Client: The target is a PqqD family protein from Carboxylicivirga, with this sequence: MGKQLYKKQIGFVEKNIGEEMVIVPLVGSVAQMEKVFSLNELGSFIYKNLSNEQSAEALVSLIINEFDIDDKTAMMDLEQFLEKAVNSGIIIEITN

The starting binder is a nanobody: EVKLVESGGGLVQPGGSLRLSCAASGGTIAYHTMGWYRQTPGKQRDLVADIFGRGSTNYGDSVKGRFTISRDNTKNTVYLQMNSLKPEDTAVYYCARRKTGFLDEGPPPIYYWGQGTQVTVSS

In silico complex, binder last:
Amino acid sequence: MGKQLYKKQIGFVEKNIGEEMVIVPLVGSVAQMEKVFSLNELGSFIYKNLSNEQSAEALVSLIINEFDIDDKTAMMDLEQFLEKAVNSGIIIEITN
Amino acid sequence: EVKLVESGGGLVQPGGSLRLSCAASGGTIAYHTMGWYRQTPGKQRDLVADIFGRGSTNYGDSVKGRFTISRDNTKNTVYLQMNSLKPEDTAVYYCARRKTGFLDEGPPPIYYWGQGTQVTVSS
């Protein structure tokens, strides 16, 4: 966890809906509307901060600065988000 | 499952004040948009106020300057302070949380709703 980096996978279109977000995969230039993902305020915030590579520790620091939440809760929620996001293919894990 | 329970409603004279509370259980409210809505019989639920996870707020035009939404994440609770109450504020007030998780497959879900609490303002 500590030495791994994360980054957005390419090939998605982002649409903000207030503080939440919807993302849609593209095949060619065509949005695959049946495969949409929805992200709440936390998910949206994390995803937006992954335009560049980030460690989990860096992401926890960003979350704590933006939300009224303790670091242990932030780390647990971040780990759950990252695992699901990597498995869903919207975020890639970089082990170098 | 998230459960929302409103309290603090009642009968009050015009010009009076009430404070509504919404206690959440079954999940945190810290990252979620919370809101108060109100409804009179036969009409749609109208937005009263929203508060976002990061703390910014939004108010319906008819309550701006009179009502204040706030949250206490350590108590998992949202409040609506209602001042300068008018007869037209009479309604059932509902607490709501956006249902969207950290990452969901599919379109954005709707809201979790509380049971509502009656506010009556009468001369």
């Amino acid at each position: 966890m500590g030495k791994q980096l994360y980054k957005k996978q390419i090939g998605f279109v982002e649409k903000n809906i207030g503080e939440e977000m919807v993302i849609v995969p593209l095949v060619g230039s065509v949005a695959q509307m049946e495969k949409v993902f929805s992200l709440n305020e936390l998910g949206s915030f994390i995803y937006k901060n992954l335009s560049n590579e980030q460690s989990a520790e860096a992401l926890v620091s960003l979350i704590i600065n933006e939300f009224d939440i303790d670091d242990k809760t932030a780390m647990m929620d971040l780990e759950q988000f990252l695992e699901k996001a990597v498995n869903s293919g919207i975020i890639i894990e970089i082990t170098n | 499952e998230v459960k929302l329970v409103e309290s603090g409603g009642g009968l009050v004279q015009p010009g009076g004040s009430l404070r509504l509370s919404c206690a959440a259980s079954g999940g945190t409210i810290a990252y979620h948009t919370m809101g108060w809505y109100r409804q009179t019989p036969g009409k749609q639920r109208d937005l009263v106020a929203d508060i976002f996870g990061r703390g910014s707020t939004n108010y319906g035009d008819s309550v701006k300057g009179r009502f204040t939404i706030s949250r206490d994440n350590t108590k998992n609770t949202v409040y609506l302070q209602m001042n300068s109450l008018k007869p037209e504020d009479t309604a059932v007030y509902y607490c709501a949380r956006r249902k969207t998780g950290f990452l969901d497959e599919g379109p954005p879900p709707i809201y979790y709703w509380g049971q509502g609490t009656q506010v009556t303002v009468s001369s």

How does it sit on the target?

Consultant: Every structure and outcome here is computed, and none is measured. Numbering is sequential along each chain, with no antibody scheme.

The binder's CDR3 loop runs along target residues V36 to N40, with binder G101, D104 and G106 making backbone-to-backbone hydrogen bonds to target N40, S38 and V36, respectively. Binder L103 nestles among target F37, L39, F81, K84, A85 and I90, while binder R98 and T100 engage target E20. In CDR1, Y31 lies against target L42, F67, I69 and D77. Binder T33 and G53 hydrogen-bond to target E41, and binder F52 rests on target E19.

Client: In the first round, is the binder mutation G106->S favourable for binding?

Consultant: No, it is predicted to be unfavourable. Glycine hydrogen-bonds through its backbone to target V36 and S38, whereas the serine variant cannot be placed reliably. The loop may need glycine's small size or backbone freedom here.

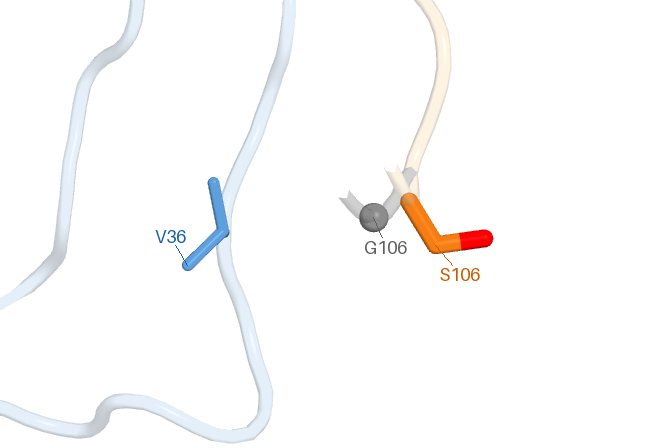
Binder G106->S beside target V36, with the old side chain in gray, the new one in orange and target residues in blue. Dashes in these pictures mark polar contacts in a single prediction; the text goes by what most predictions agree on, which may be fewer bonds.

Client: What's the binding outcome of G106->I?

Consultant: A predicted reduction. No dependable pose emerges to show what becomes of the bonds to target V36 and S38. Isoleucine branches close to the backbone, which plausibly restricts a shape that glycine adopts easily.

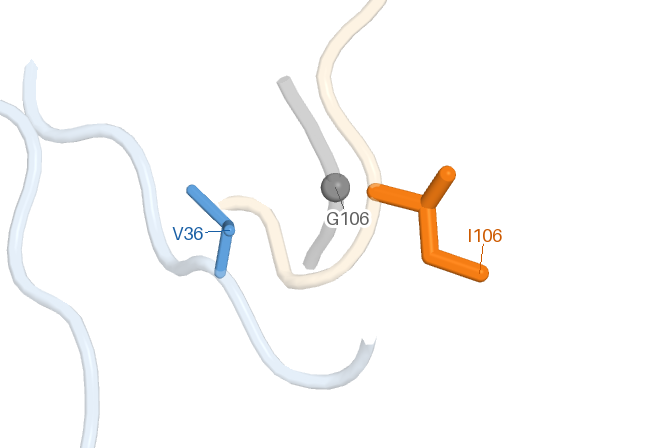
Binder G106->I beside target V36.

Client: Is G101->H an upgrade?

Consultant: No, a predicted downgrade. Binder G101 pairs its backbone with target N40, and with histidine the binding pose is uncertain. A ring may be hard to fit where the chains approach so closely.

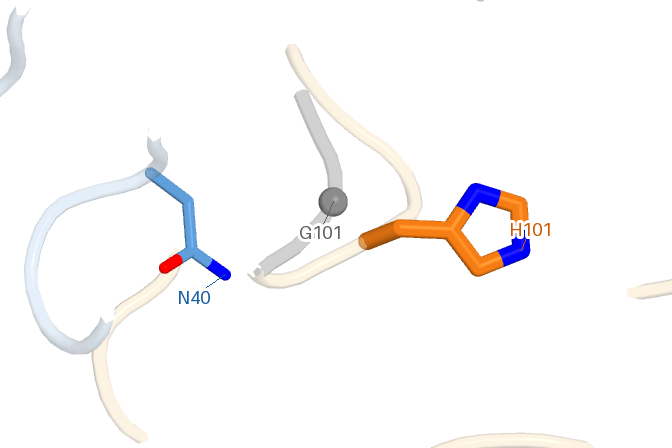
Binder G101->H with target N40.

Client: If the F52->T variant were built, would it beat the starting design?

Consultant: Most likely yes, by a large predicted margin. In CDR2, phenylalanine only leans on target E19, while threonine keeps that contact and adds a hydrogen bond. A small hydroxyl side chain probably suits the acidic neighbour better than a nonpolar ring does. This becomes the best design so far, and T52 carries forward.

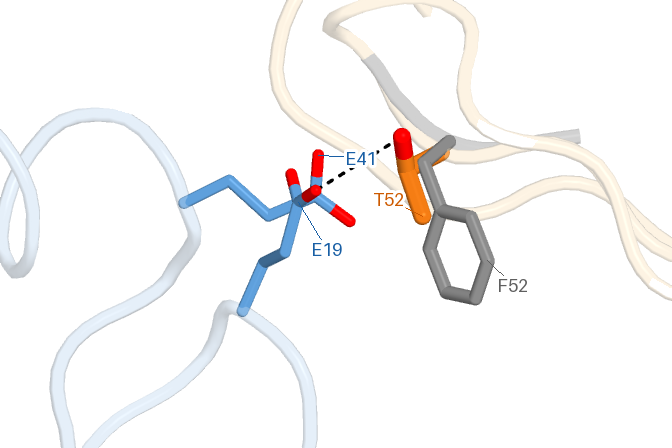
Binder F52->T with target E19 and E41.

Client: On that background, is R98->F a favourable change?

Consultant: No, the prediction is strongly unfavourable. Arginine in CDR3 forms a salt bridge with target E20, and the phenylalanine variant has no trustworthy placement. Losing the positive charge opposite that glutamate is a likely cause.

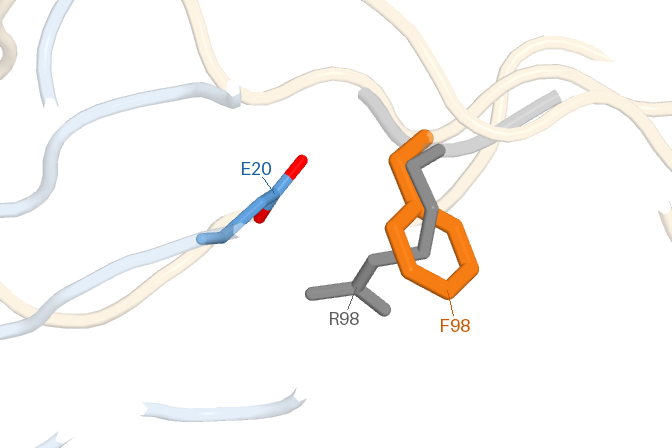
Binder R98->F with target E20.

Client: What does G101->Y do to binding?

Consultant: It brings a large predicted reduction. Glycine's backbone bonds to target N40, but with tyrosine, as with histidine, the complex has no reliable arrangement. That again suggests little room for a side chain.

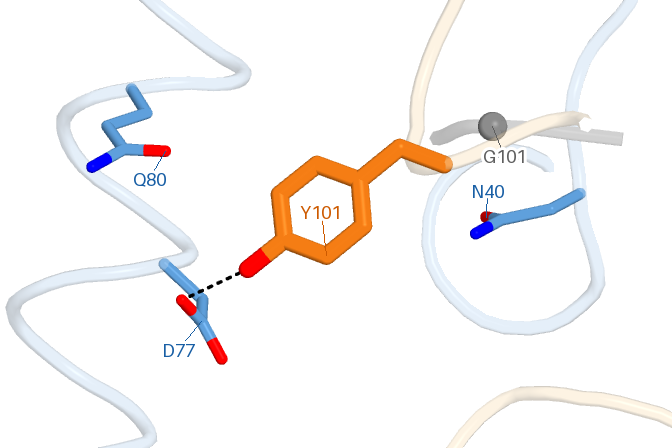
Binder G101->Y with target N40, D77 and Q80.

Client: Does R98->H count as an upgrade?

Consultant: No, it is a large computed downgrade. Histidine still touches target E20, but a hydrogen bond replaces the salt bridge. Binder T100 also stops packing against E20, and binder L103 loses its backbone bond to target K84. Shorter and mostly uncharged, histidine seems a poor substitute for arginine.

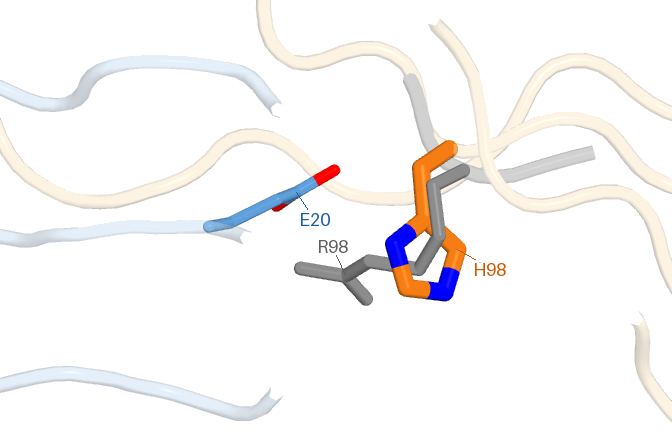
Binder R98->H beside target E20.

Client: Would an R98->Y variant outdo the best design so far?

Consultant: Probably not; it is expected to fall far short. Tyrosine lies against target E20 without a salt bridge, and binder T100 loses both its packing against E20 and its backbone bond to target N40. All three replacements point to a need for arginine's charge and reach.

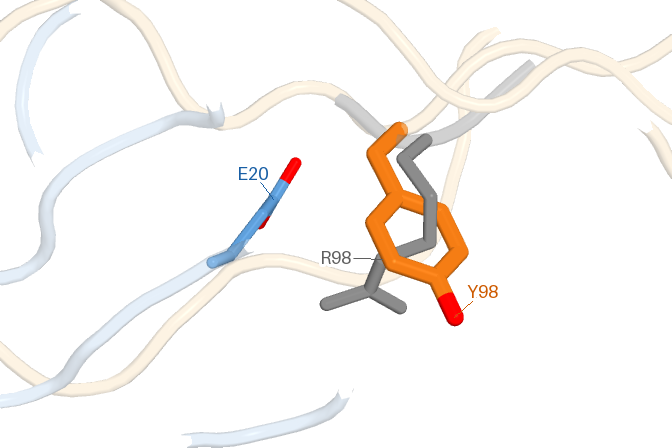
Binder R98->Y beside target E20.

Client: Could you say whether D104->F is favourable?

Consultant: It is predicted to be very unfavourable. This CDR3 position keeps its backbone bond to target S38, and the ring adds packing there. However, binder R98 packs less against target E20, and binder T100 and L103 lose backbone bonds to target N40 and K84. Fitting the ring may unsettle the rest of the loop.

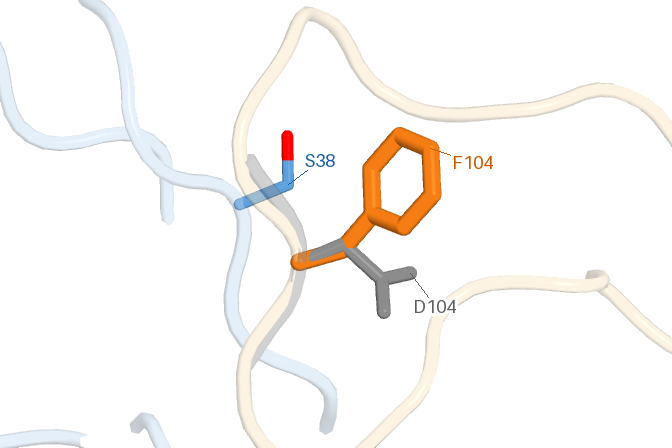
Binder D104->F with target S38.

Client: How does binding fare with F102->L?

Consultant: The prediction is an improvement. In the best design so far, this CDR3 phenylalanine touches target F81. Leucine instead meets L42 and D77 on the target's helices, and binder Y31 gains contact with target N40. The smaller hydrophobic side chain may settle more easily into this space. L102 carries forward alongside T52.

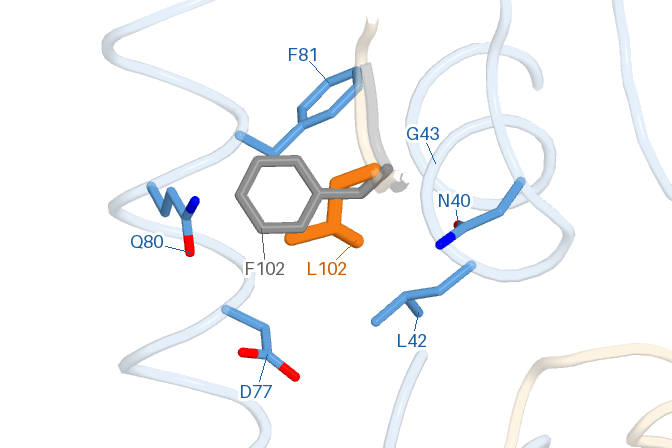
Binder F102->L among target L42, D77, F81 and their neighbours.

Client: Is L102->W an upgrade on that?

Consultant: No, a large predicted downgrade. Tryptophan keeps contact with target D77 and reaches Q80 and F81, but leaves L42. Target N40 loses its packing with binder Y31 and its bond to the backbone of binder T100, and binder P108 comes away from target S38. The bulky ring probably displaces its neighbours.

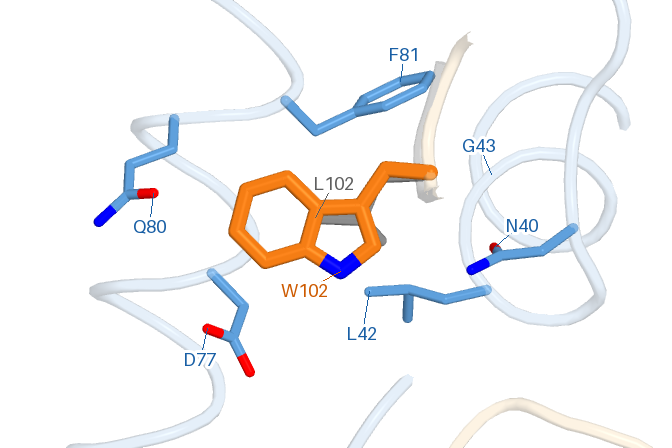
Binder L102->W among target L42, D77, Q80 and F81.

Client: Assuming G106->R were built, would it bind better than the best design so far?

Consultant: Probably not; it is modelled as far weaker. Glycine's bonds to target V36 and S38 disappear, and arginine only grazes target E34 and V36. Binder P108 also loses contact with target V22 and S38. New hydrogen bonds elsewhere, including binder E105 to target S88, apparently cannot compensate.

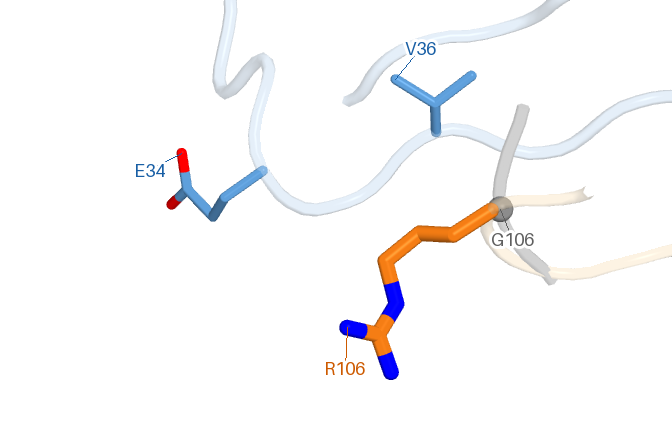
Binder G106->R with target E34 and V36.

Client: Is H32->Y favourable for binding?

Consultant: It is predicted to be neutral, neither helpful nor harmful. In the best design so far, this CDR1 histidine hydrogen-bonds to target N40. Tyrosine does the same and adds packing, with no evident benefit, so H32 stays.

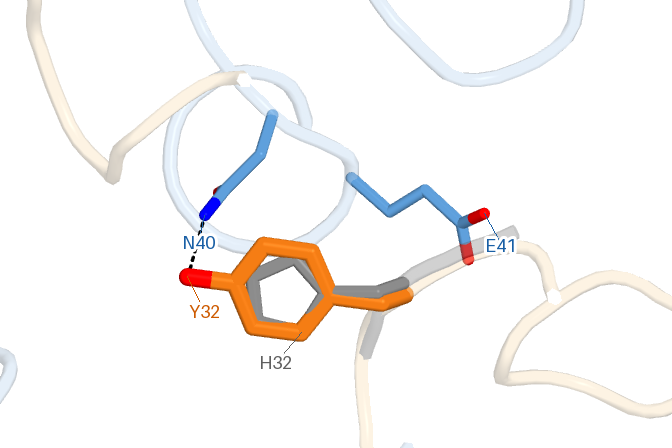
Binder H32->Y with target N40 and E41.

Client: What's the outcome of D104->H?

Consultant: A reduction in predicted binding. Histidine retains the backbone bond to target S38 and adds packing against it, while binder Y31 loses contact with target N40. As with phenylalanine, touching more of S38 does not appear to make up for removing aspartate.

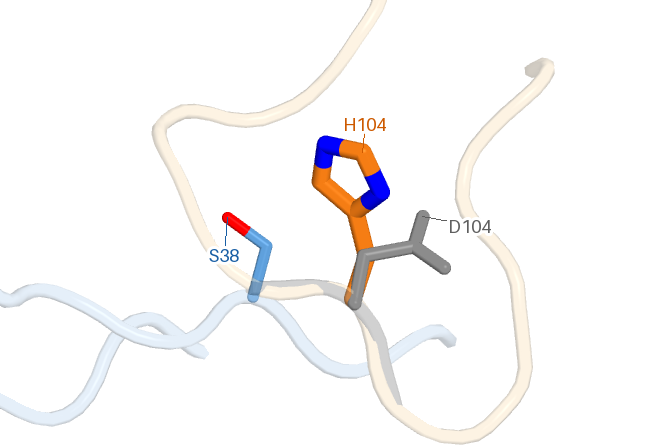
Binder D104->H beside target S38.

Client: Would you call D104->V an upgrade?

Consultant: No, a large computed downgrade. The backbone bond to target S38 survives, but binder Y31 and T100 each lose an interaction with target N40, and binder P108 leaves S38. Y31 does gain a backbone bond to target E41. Aspartate may support the loop's shape, though its own contacts do not show how.

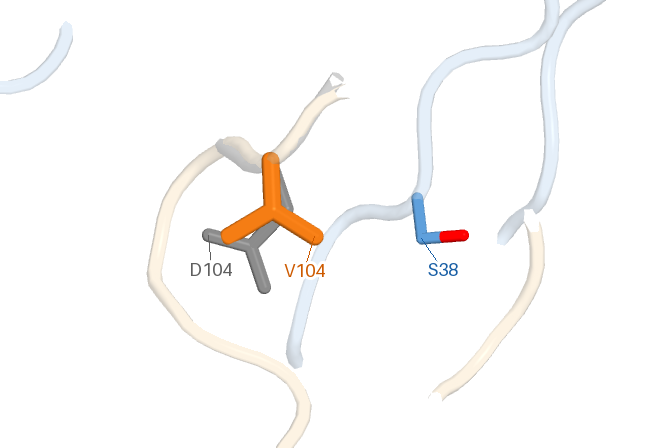
Binder D104->V beside target S38.

Client: Would a P109->G variant beat the best design so far?

Consultant: Most likely yes; predicted binding improves. Neither residue makes a steady contact with the target at this CDR3 position, so the contacts do not explain the gain. Removing proline's rigid ring might let the adjoining loop sit more comfortably. G109 carries forward with T52 and L102.

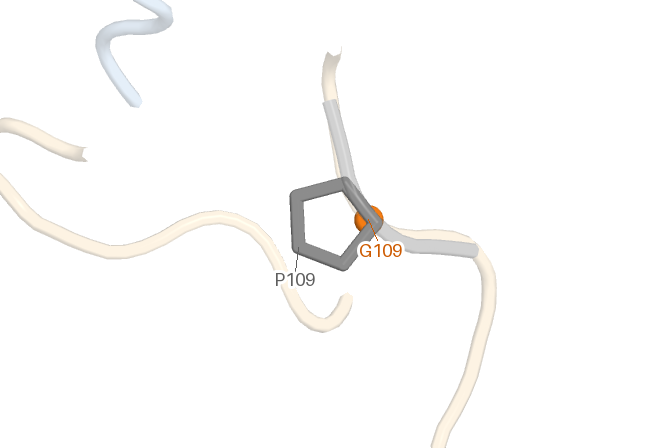
Binder P109->G, with no target residue near enough to be drawn.

Client: From there, is L102->Q a favourable mutation?

Consultant: It is neutral in the prediction. Leucine touches target L42 and D77, while glutamine touches target N40 and L42. Other contacts trade off: binder H32 gains a hydrogen bond to N40, for example, as binder T100 loses one. Moderate size may matter more here than strict hydrophobicity. L102 stays.

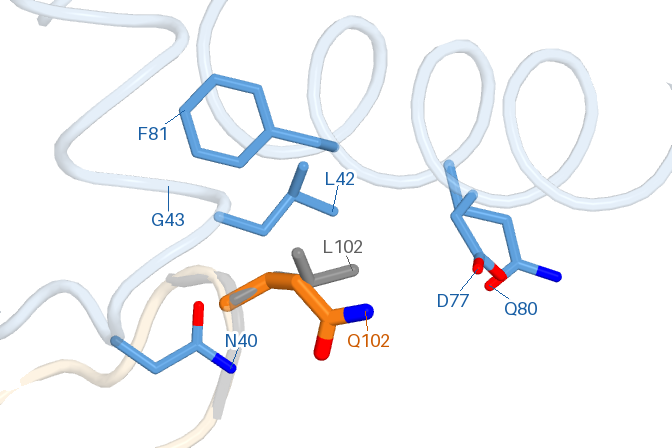
Binder L102->Q among target N40, L42, D77 and their neighbours.

Client: What happens to binding with P108->G?

Consultant: It is predicted to drop. This CDR3 proline rests against target V22 and S38, whereas glycine only brushes S38. Binder P107 picks up contact with target V36, but N73 in the binder's framework loses its hydrogen bond to target D68. Unlike the proline at 109, this one seems to supply useful packing.

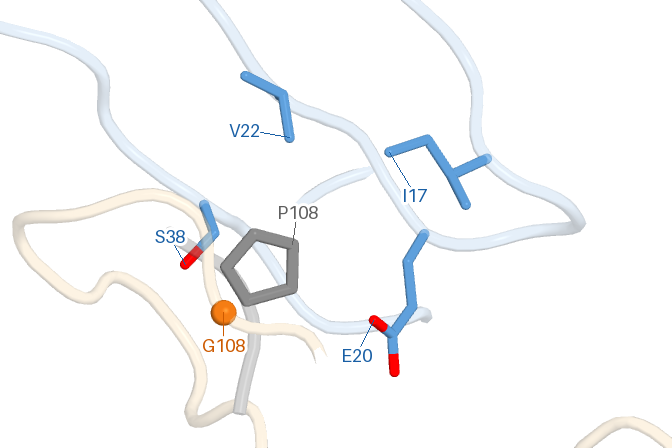
Binder P108->G with target I17, E20, V22 and S38.

Client: Is G101->T an upgrade?

Consultant: No, a predicted downgrade. Threonine preserves the backbone pairing with target N40 but loses glycine's additional bond to that residue. Binder Y31 and T100 also lose interactions with N40, despite gains at target E41 and V36. Together with histidine and tyrosine, this suggests that even a modest side chain is awkward here.

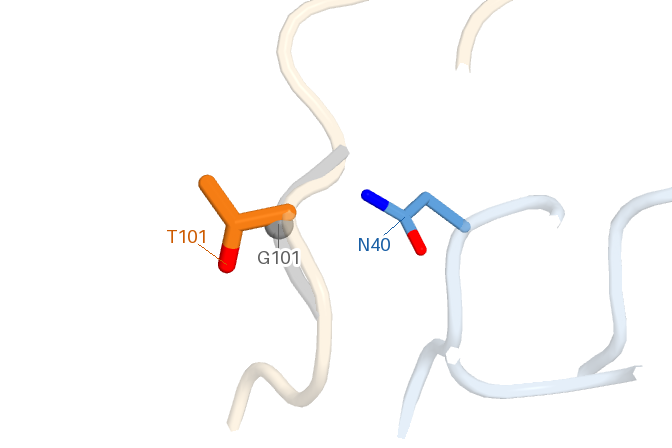
Binder G101->T beside target N40.

Client: Which design ranks highest overall?

Consultant: The one combining F52->T, F102->L and P109->G. It is predicted to bind far better than the start, and its interface is modelled with confidence.

Its sequence is: EVKLVESGGGLVQPGGSLRLSCAASGGTIAYHTMGWYRQTPGKQRDLVADITGRGSTNYGDSVKGRFTISRDNTKNTVYLQMNSLKPEDTAVYYCARRKTGLLDEGPPGIYYWGQGTQVTVSS

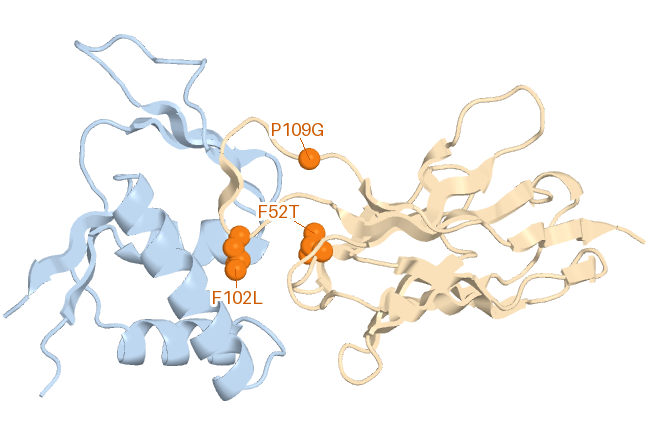
The whole final complex, with the target in pale blue, the binder in pale orange and the side chains that differ from the start as orange spheres.

Client: What does this target want from a binder?

Consultant: The predictions favour a CDR3 whose backbone lies closely along target V36, S38 and N40. That goes with glycine at binder positions 101 and 106, aspartate at 104, and proline at 108 against target V22 and S38. At 109, which has no steady target contact, glycine is preferred to proline.

Facing the target's acidic residues, they favour arginine at binder 98 for a salt bridge with E20, and a small hydrogen-bonding threonine at binder 52 for E19. Binder 102 suits a medium-sized leucine or glutamine beside target L42, and binder 32 accepts histidine or tyrosine.

Binder L103 in the hydrophobic pocket, Y31 against the target's helices, T100 at target E20 and N40, and T33 and G53 at target E41 also carry the modelled interface, although no round tests alternatives to them.

The predictions argue against adding side chains at binder 101 or 106, placing aromatic rings at 52, 98 or 102, replacing D104 with a ring or a branched residue, and removing P108. An added local contact tends not to help when the surrounding loop loses its hold on the target.